The target is a uracil-DNA glycosylase-like domain-containing protein from Clostridia.

Target sequence: MGETRHIVHPFAPVMDARCTVLILGSVPSVRSVEEGFYYMHPKNRFWPVIGALTGEDYAAMNFAARREALIRRGIGLYDAVYECDIMLSSDSKAKNIVPADIPALIDGTRVQRIFCNGALSYATLVKYHPSLEPMAEKLPSTSPANASYNMPRLIAAWQKICAFIQQD

Starting minibinder: MNYSFDEVKEIAEDILGEQFEDQVKDEEDYERYMKIIKKFRKSEKFYDLVEFIYENPDLDLEEMRELVEEIFEDYEEEMDEEDLN

Predicted starting complex, target first:
């Protein structure tokens, strides 16, 4: 029997006043919701990419340590969608979207750029918060389905964030 | 919304990526879905889908998601084991 699952974003943003960059996804995957943290599908390349850029070994860290390591570098994380319905059948997709309050999230921070992990994230951000477009940039998606980008090419494209974060 | 053709293509590809992450549970699923997605992205059906969305700027992001998911699902159902060799 097919069923609809209502998703409210189940875990806190990675963010505080130290952050200079927000990296924004679209909707957390089922695996990320189940595990309670960002980009937990084992084929998603986000953590290897960020690790290559920062020199951190995030795979060796628990989630609390990952949060602190990201924030120490000025890196915030969230998603463009706060609440939606997901069908668990062959028709699965995000419906009935309530957007995340990105303006409130970054108010009082040092965030200078919002880097959208993929074109869908960017389109979603601009649809619901058009006033944020001047500080938003698309990056190629870290999804394994993004076959146009192998790992070296993906790392090269994501290098842009390094101009805005703490190196060491 | 007015997206360029390339922007529509990128959005459609990201929608497929979301579907991939929600559908793929193990390595065998991964191999199968990656083959299907790669073939779909090169197909006339995908090009026609992107062109249709581009030519219909009144479609919103939710409608775009529905259409991409529907067309890919139809494509997936039309494939057999021989097409995936």
């Amino acid at each position: 029997m097919g069923e609809t699952r209502h998703i409210v974003h189940p875990f806190a943003p990675v963010m505080d006043a130290r952050c200079t960059v927000l990296i924004l996804g679209s909707v957390p995957s089922v695996r990320s919701v189940e595990e309670g943290f960002y980009y937990m599908h084992p084929k998603n390349r986000f953590w290897p990419v960020i690790g290559a850029l920062t020199g951190e070994d995030y795979a060796a860290m628990n989630f609390a340590a990952r949060r602190e390591a990201l924030i120490r570098r000025g890196i915030g994380l969230y998603d463009a969608v706060y609440e939606c319905d997901i069908m668990l059948s062959s028709d699965s997709k995000a419906k009935n979207i309530v957007p995340a309050d990105i303006p409130a999230l970054i108010d009082g921070t040092r965030v200078q750029r919002i880097f959208c992990n993929g074109a869908l994230s960017y389109a979603t951000l601009v649809k619901y918060h058009p006033s944020l477009e001047p500080m938003a940039e698309k990056l190629p998606s870290t999804s394994p389905a993004n076959a146009s980008y192998n790992m070296p090419r993906l790392i090269a494209a994501w290098q842009k964030i390094c101009a805005f974060i703490q190196q060491d | 919304m007015n997206y360029s053709f390339d922007e529509v293509k990128e959005i459609a590809e990201d929608i497929l990526g979301e579907q991939f992450e929600d559908q793929v549970k193990d390595e065998e699923d991964y191999e199968r879905y990656m083959k299907i997605i790669k073939k779909f992205r090169k197909s006339e059906k995908f090009y026609d889908l992107v062109e249709f969305i581009y030519e219909n700027p009144d479609l919103d992001l939710e409608e775009m998601r529905e259409l991409v998911e529907e067309i890919f699902e139809d494509y997936e159902e039309e494939m057999d084991e021989e097409d995936l060799n």

All structures and binding outcomes here are computed predictions, and none has been measured experimentally.

The first candidate carries D14E, M34L and M64L. Binder D14 hydrogen-bonds to the target's backbone at A119 and L120, M34 rests on target P144 and A145, and M64 makes no lasting contact. As modeled, the combination appears to impair binding severely, so the starting design remains the current lead. E14 keeps the backbone bonds, but L34 only grazes P144, and binder V24 loses its backbone bond to target H41. The longer acid may shift the binder, or leucine may lack methionine's reach.

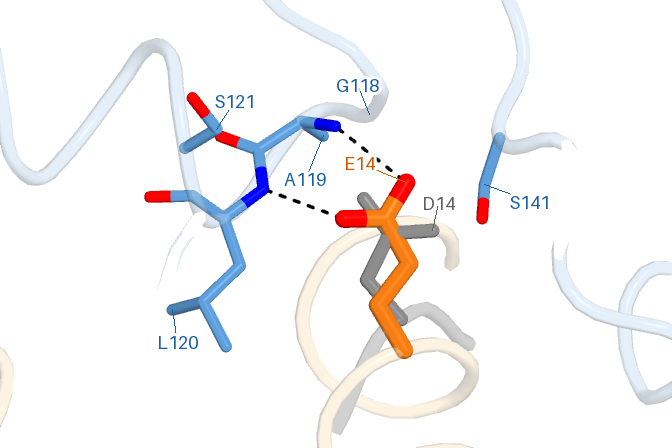
D14E beside target G118, A119, L120 and S141, with the old side chain gray, the new one orange and target residues blue. Only one of the repeated predictions is pictured each time, with dashes for its possible hydrogen bonds; the text goes by what most predictions agree on, which may be fewer bonds.

Next come E21Q, Y30W and D60L. Binder E21 lies against target H41 and hydrogen-bonds to N44, Y30 leans on target K43, and D60 brushes target K127. If these substitutions are made, binding is likely to be much poorer. The variant cannot be placed reliably on the target, so its contacts offer no explanation.

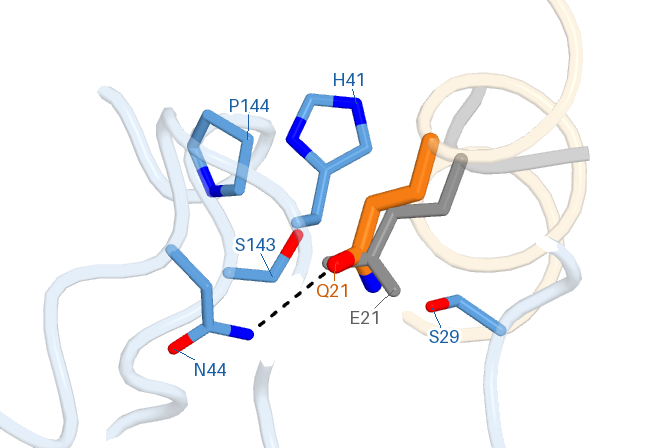
E21Q with target S29, H41, N44, S143 and P144.

Y30W is also tried with G17D and I37G. Besides Y30's contact with target K43, G17 grazes target S143 and A145, and I37 grazes A145. Once these are introduced, the design is predicted to become a far weaker binder. D17 and W30 both gain contact around target A145, but binder F20 leaves P144 and V24 loses its bond to H41. The added bulk may displace these neighbors, and glycine may destabilize helix 2.

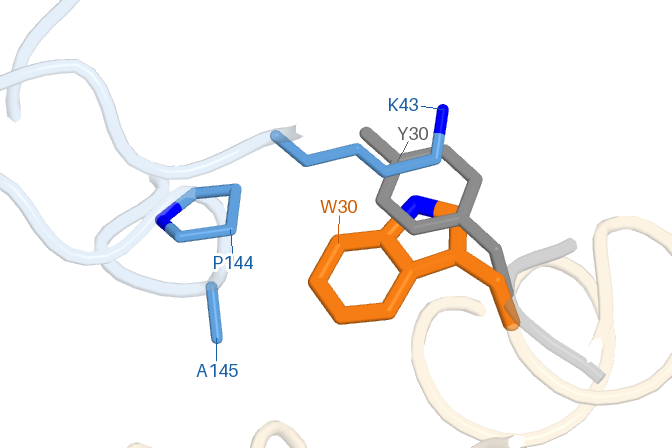
Y30W with target K43, P144 and A145.

Another candidate combines Q23Y, M34A and E66I. Binder Q23 skims target S89 and S92, M34 covers P144 and A145, and E66 lies against K93. Against the current lead, this variant loses on predicted affinity. Y23 bonds to the target's L88 backbone and I66 touches K93 and K95, but A34 loses its hold on the target. As with leucine, giving up methionine's packing is a plausible cost.

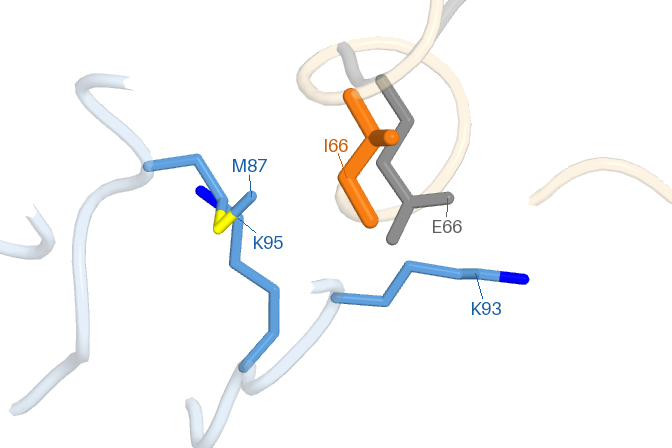
E66I with target M87, K93 and K95.

Y30F, R41L and E70K follow. Y30 sits on target K43, R41 hydrogen-bonds to target S148 and the A145 backbone, and E70 has no stable partner. These substitutions enhance predicted affinity, and all three pass into the current lead. F30 now packs against both K43 and P144, although L41 gives up arginine's hydrogen bonds. A plain phenyl ring may fit here without tyrosine's hydroxyl or tryptophan's bulk. K70 has no steady contact but makes a very acidic helix less negative, which could also help.

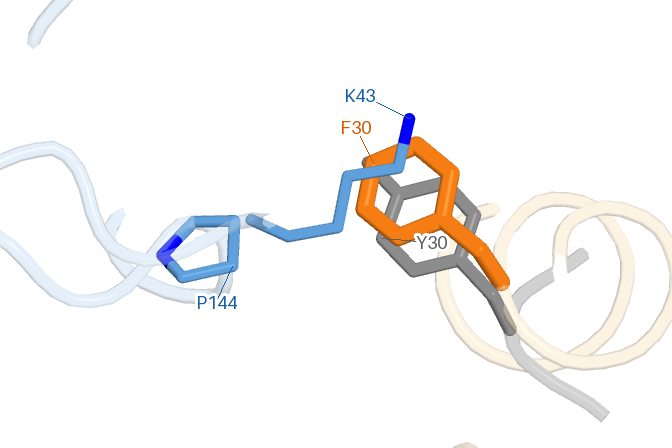
Y30F with target K43 and P144.

The next set is D22N, D29E and L59I. Binder D22 touches target V30 and hydrogen-bonds to its backbone, while D29 and L59 stay clear of the target. The predicted result is a setback. N22 preserves the V30 contacts, but binder V24 loses its bond to H41. The contacts do not clearly explain this, though aspartate's charge may matter.

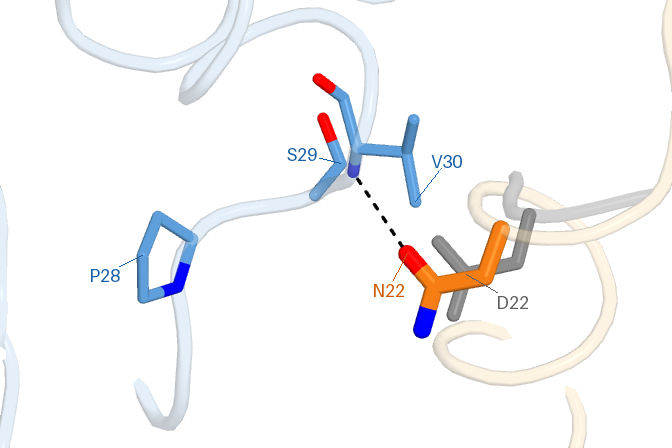
D22N with target P28, S29 and V30.

E18Q, V24A, E66V and D80R are tested together. Binder E18 hydrogen-bonds to target S26, V24 touches H41 and bonds to it through its own backbone, E66 sits near the like-charged target D91, and D80 is out of contact. In the model they appear to enhance binding, and all four join the current lead. Q18 and A24 keep the hydrogen bonds, V66 just brushes S92, and binder F20 and F30 both settle against target H41, with F30 leaving P144. Alanine may make room for the rings, while valine probably relieves repulsion from D91, a benefit that other changes could have masked for I66.

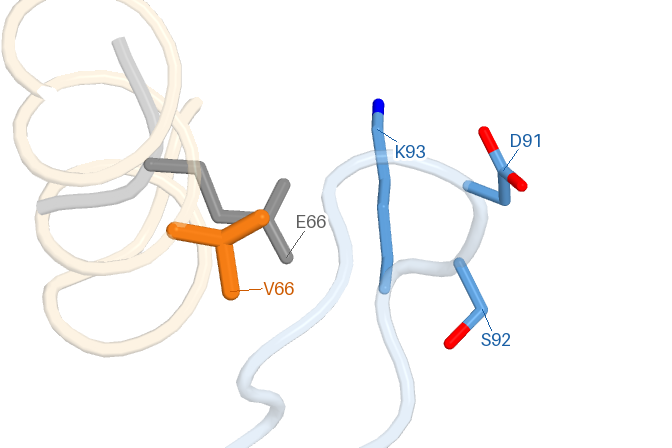
E66V with target D91, S92 and K93.

Then come D22K, E62S and E69L. In the current lead, D22 forms a salt bridge with target R5 besides its V30 bond, E62 pairs with target K127 and hydrogen-bonds to Y128, and E69 grazes target M87. With these made, binding is likely to be far poorer. No dependable pose emerges, but removing both salt bridges and placing lysine near an arginine would be expected to hurt.

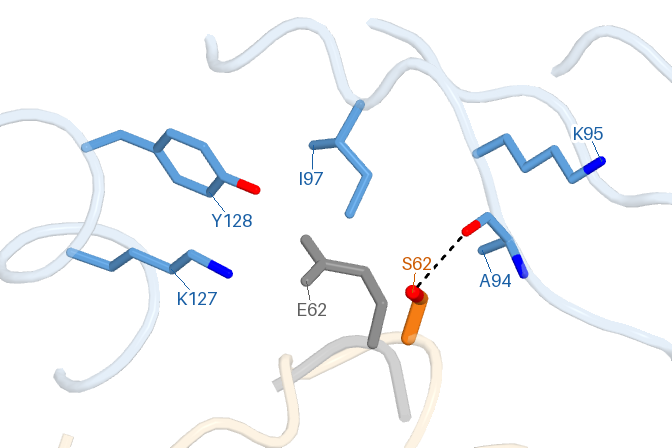
E62S with target A94, K95, I97, K127 and Y128.

The following candidate has I11V, D14R, Q18L and L41W. I11 rests on target A119 and L120, D14 bonds to their backbone, Q18 bonds to target S26, and L41 skims A145. Once they are in, the design is predicted to bind much more weakly. Its placement is too uncertain to read contacts from. One suspect is D14R, since a short carboxylate suits backbone NH groups and arginine cannot accept their hydrogen bonds.

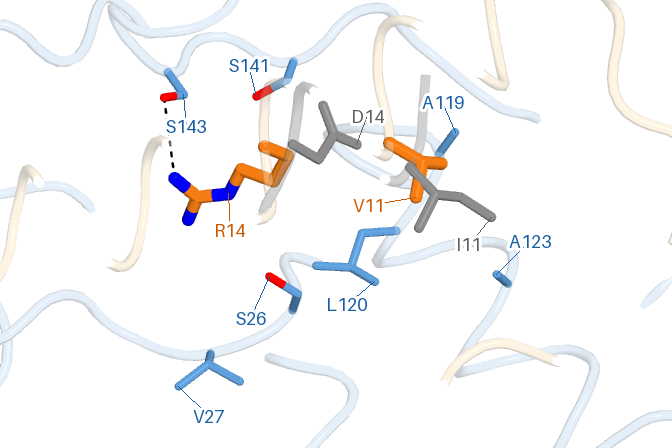
D14R and I11V with target S26, V27, A119, L120, A123, S141 and S143.

Next are L41K, E51Q and E73L. L41 only skims target A145, E51 has no steady contact, and E73 brushes target L88. This variant beats the current lead on predicted affinity and replaces it, with all three retained. K41 restores a hydrogen bond to the A145 backbone, L73 lies along the target loop from M87 to S90, and binder Q19 gains a bond to the M87 backbone. Leucine plausibly suits this partly nonpolar loop better than an acid, especially with target D91 nearby, though K41 may share the credit.

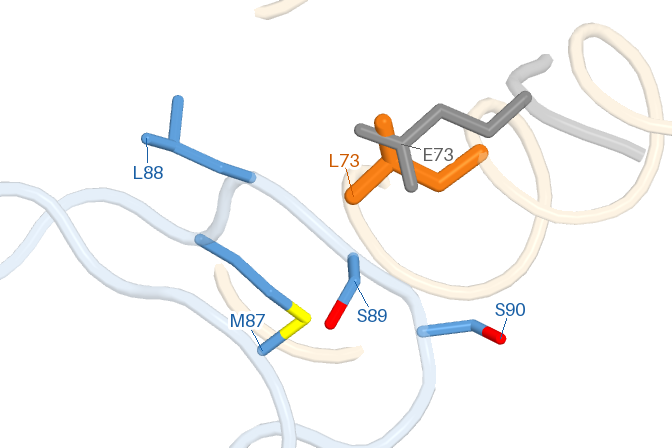
E73L with target M87, L88, S89 and S90.

E10P, E21K, A24G and D74A come next. Binder E10 pairs with target K138, E21 bonds to N44, A24's backbone bonds to H41, and D74 bonds to S90. The substitutions sharply reduce predicted affinity. With no trustworthy pose, the cause is open, but these side chains cannot reproduce the acids' interactions, and proline probably disrupts helix 1.

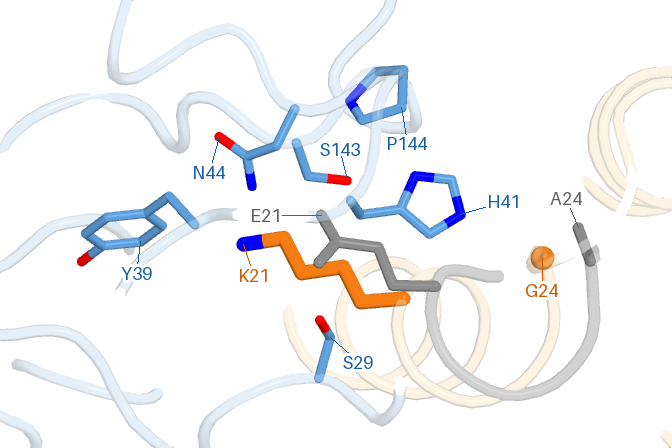
E21K and A24G, laid onto the earlier design's pose, with target S29, Y39, H41, N44, S143 and P144.

Another candidate brings A24F, R65Q and E69K. A24 holds its backbone bond to target H41, R65 lightly touches a nonpolar target patch including I86, I97 and L120, and E69 now bonds to the M87 backbone. In sum, the prediction is a step backward. Q65 packs on L120, while K69 still touches M87 but loses the bond. F24 lies on H41 without the backbone bond, and binder F20 comes off H41 and K43, suggesting that a large residue at 24 competes with F20 for space.

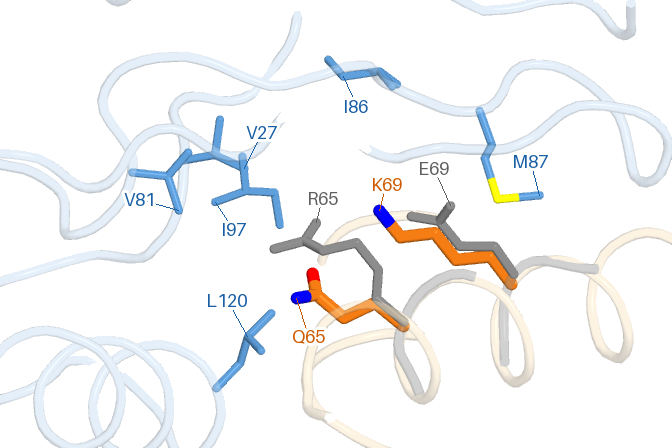
R65Q and E69K with target V27, V81, I86, M87, I97 and L120.

F20T, E21S and L61I follow. F20 contacts target H41, K43 and P144, E21 lies on S29 and H41 while bonding to N44, and L61 rests on A123, T124 and K127. Modeled together, they appear to impair binding greatly. T20 loses contact, S21 only grazes H41, and the D22 salt bridge to target R5 disappears. I61 trades T124 for L120. The short side chains at 20 and 21 probably cannot fill the site around H41.

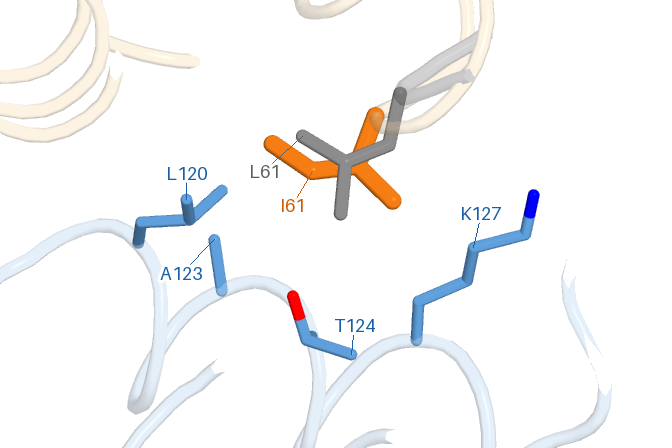
L61I with target L120, A123, T124 and K127.

D22N returns, now with V66K and L73E. D22 pairs with target R5 and bonds to V30, V66 grazes M87, and L73 covers M87 through S90. If these changes are made, binding is likely to be poorer. N22 keeps the V30 bond but loses the salt bridge, K66 only brushes target S92 to A94, and E73 retains just S90. This fits a preference for a charge at 22 and a nonpolar group at 73, though neither is tested alone.

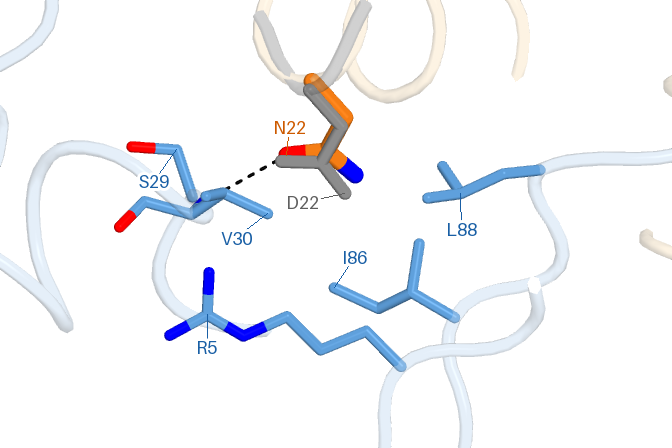
D22N with target R5, S29, V30, I86 and L88.

A further candidate combines Q18E, E27R, L61V and R65N. Q18 now rests on target V27 and I86, E27 pairs with K43, L61 lies on A123, T124 and K127, and R65 skims the nonpolar patch. With these introduced, the design becomes a far weaker binder in the prediction. E18 bonds to S26 instead, R27 and N65 lose contact, V61 lets go of T124, and binder F20 leaves H41 and K43. Charge reversal opposite K43 is a likely contributor, along with the shorter side chains on helix 4.

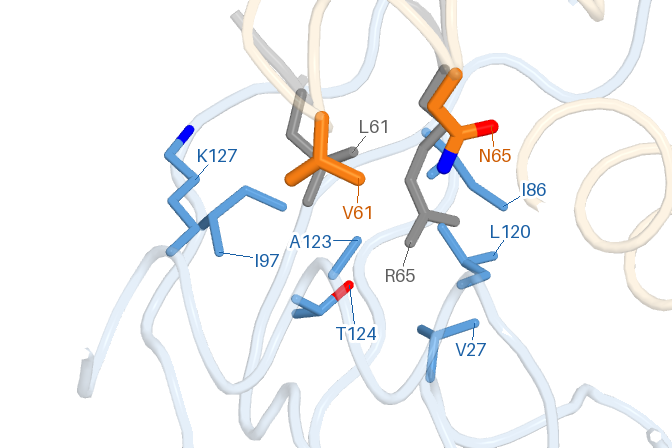
L61V and R65N with target V27, I86, I97, L120, A123, T124 and K127.

The best design overall is the candidate that added L41K, E51Q and E73L. It is predicted to bind far better than the start, with a confidently modeled interface, and differs from it by E18Q, V24A, Y30F, R41K, E51Q, E66V, E70K, E73L and D80R.

Final sequence: MNYSFDEVKEIAEDILGQQFEDQAKDEEDFERYMKIIKKFKKSEKFYDLVQFIYENPDLDLEEMRVLVEKIFLDYEEEMREEDLN

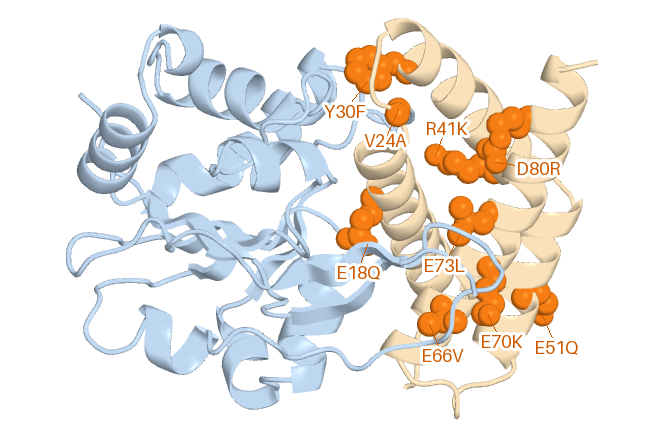
The final complex, with the target pale blue, the binder pale orange and side chains that differ from the start as orange spheres.

Because substitutions always came in groups, each preference is an inference. The predictions favor acids on the binder where the target offers a cation or a hydrogen-bond donor: E10 for K138, D14 for the A119 and L120 backbone, E21 for N44, D22 for R5 and V30, E27 for K43, and E62 for K127 and Y128. Around target H41 and K43, they favor phenylalanines at binder positions 20 and 30, with a small alanine at 24. Binder M34 covers target P144 and A145, where K41 adds a backbone bond, while I11 and L61 pack around target A123. The target loop from M87 to S92 appears to want leucine at binder position 73, supported by hydrogen bonds from Q19, E69, K70 and D74.

The predictions disfavor neutralizing or reversing the paired acids, shortening the binder's side chains at 20, 34 or 61, adding bulk at 24 or 30, and putting glutamate at 66 or 73 near target D91. Proline or glycine newly placed in a contacting helix also appears only in candidates predicted to bind much more weakly.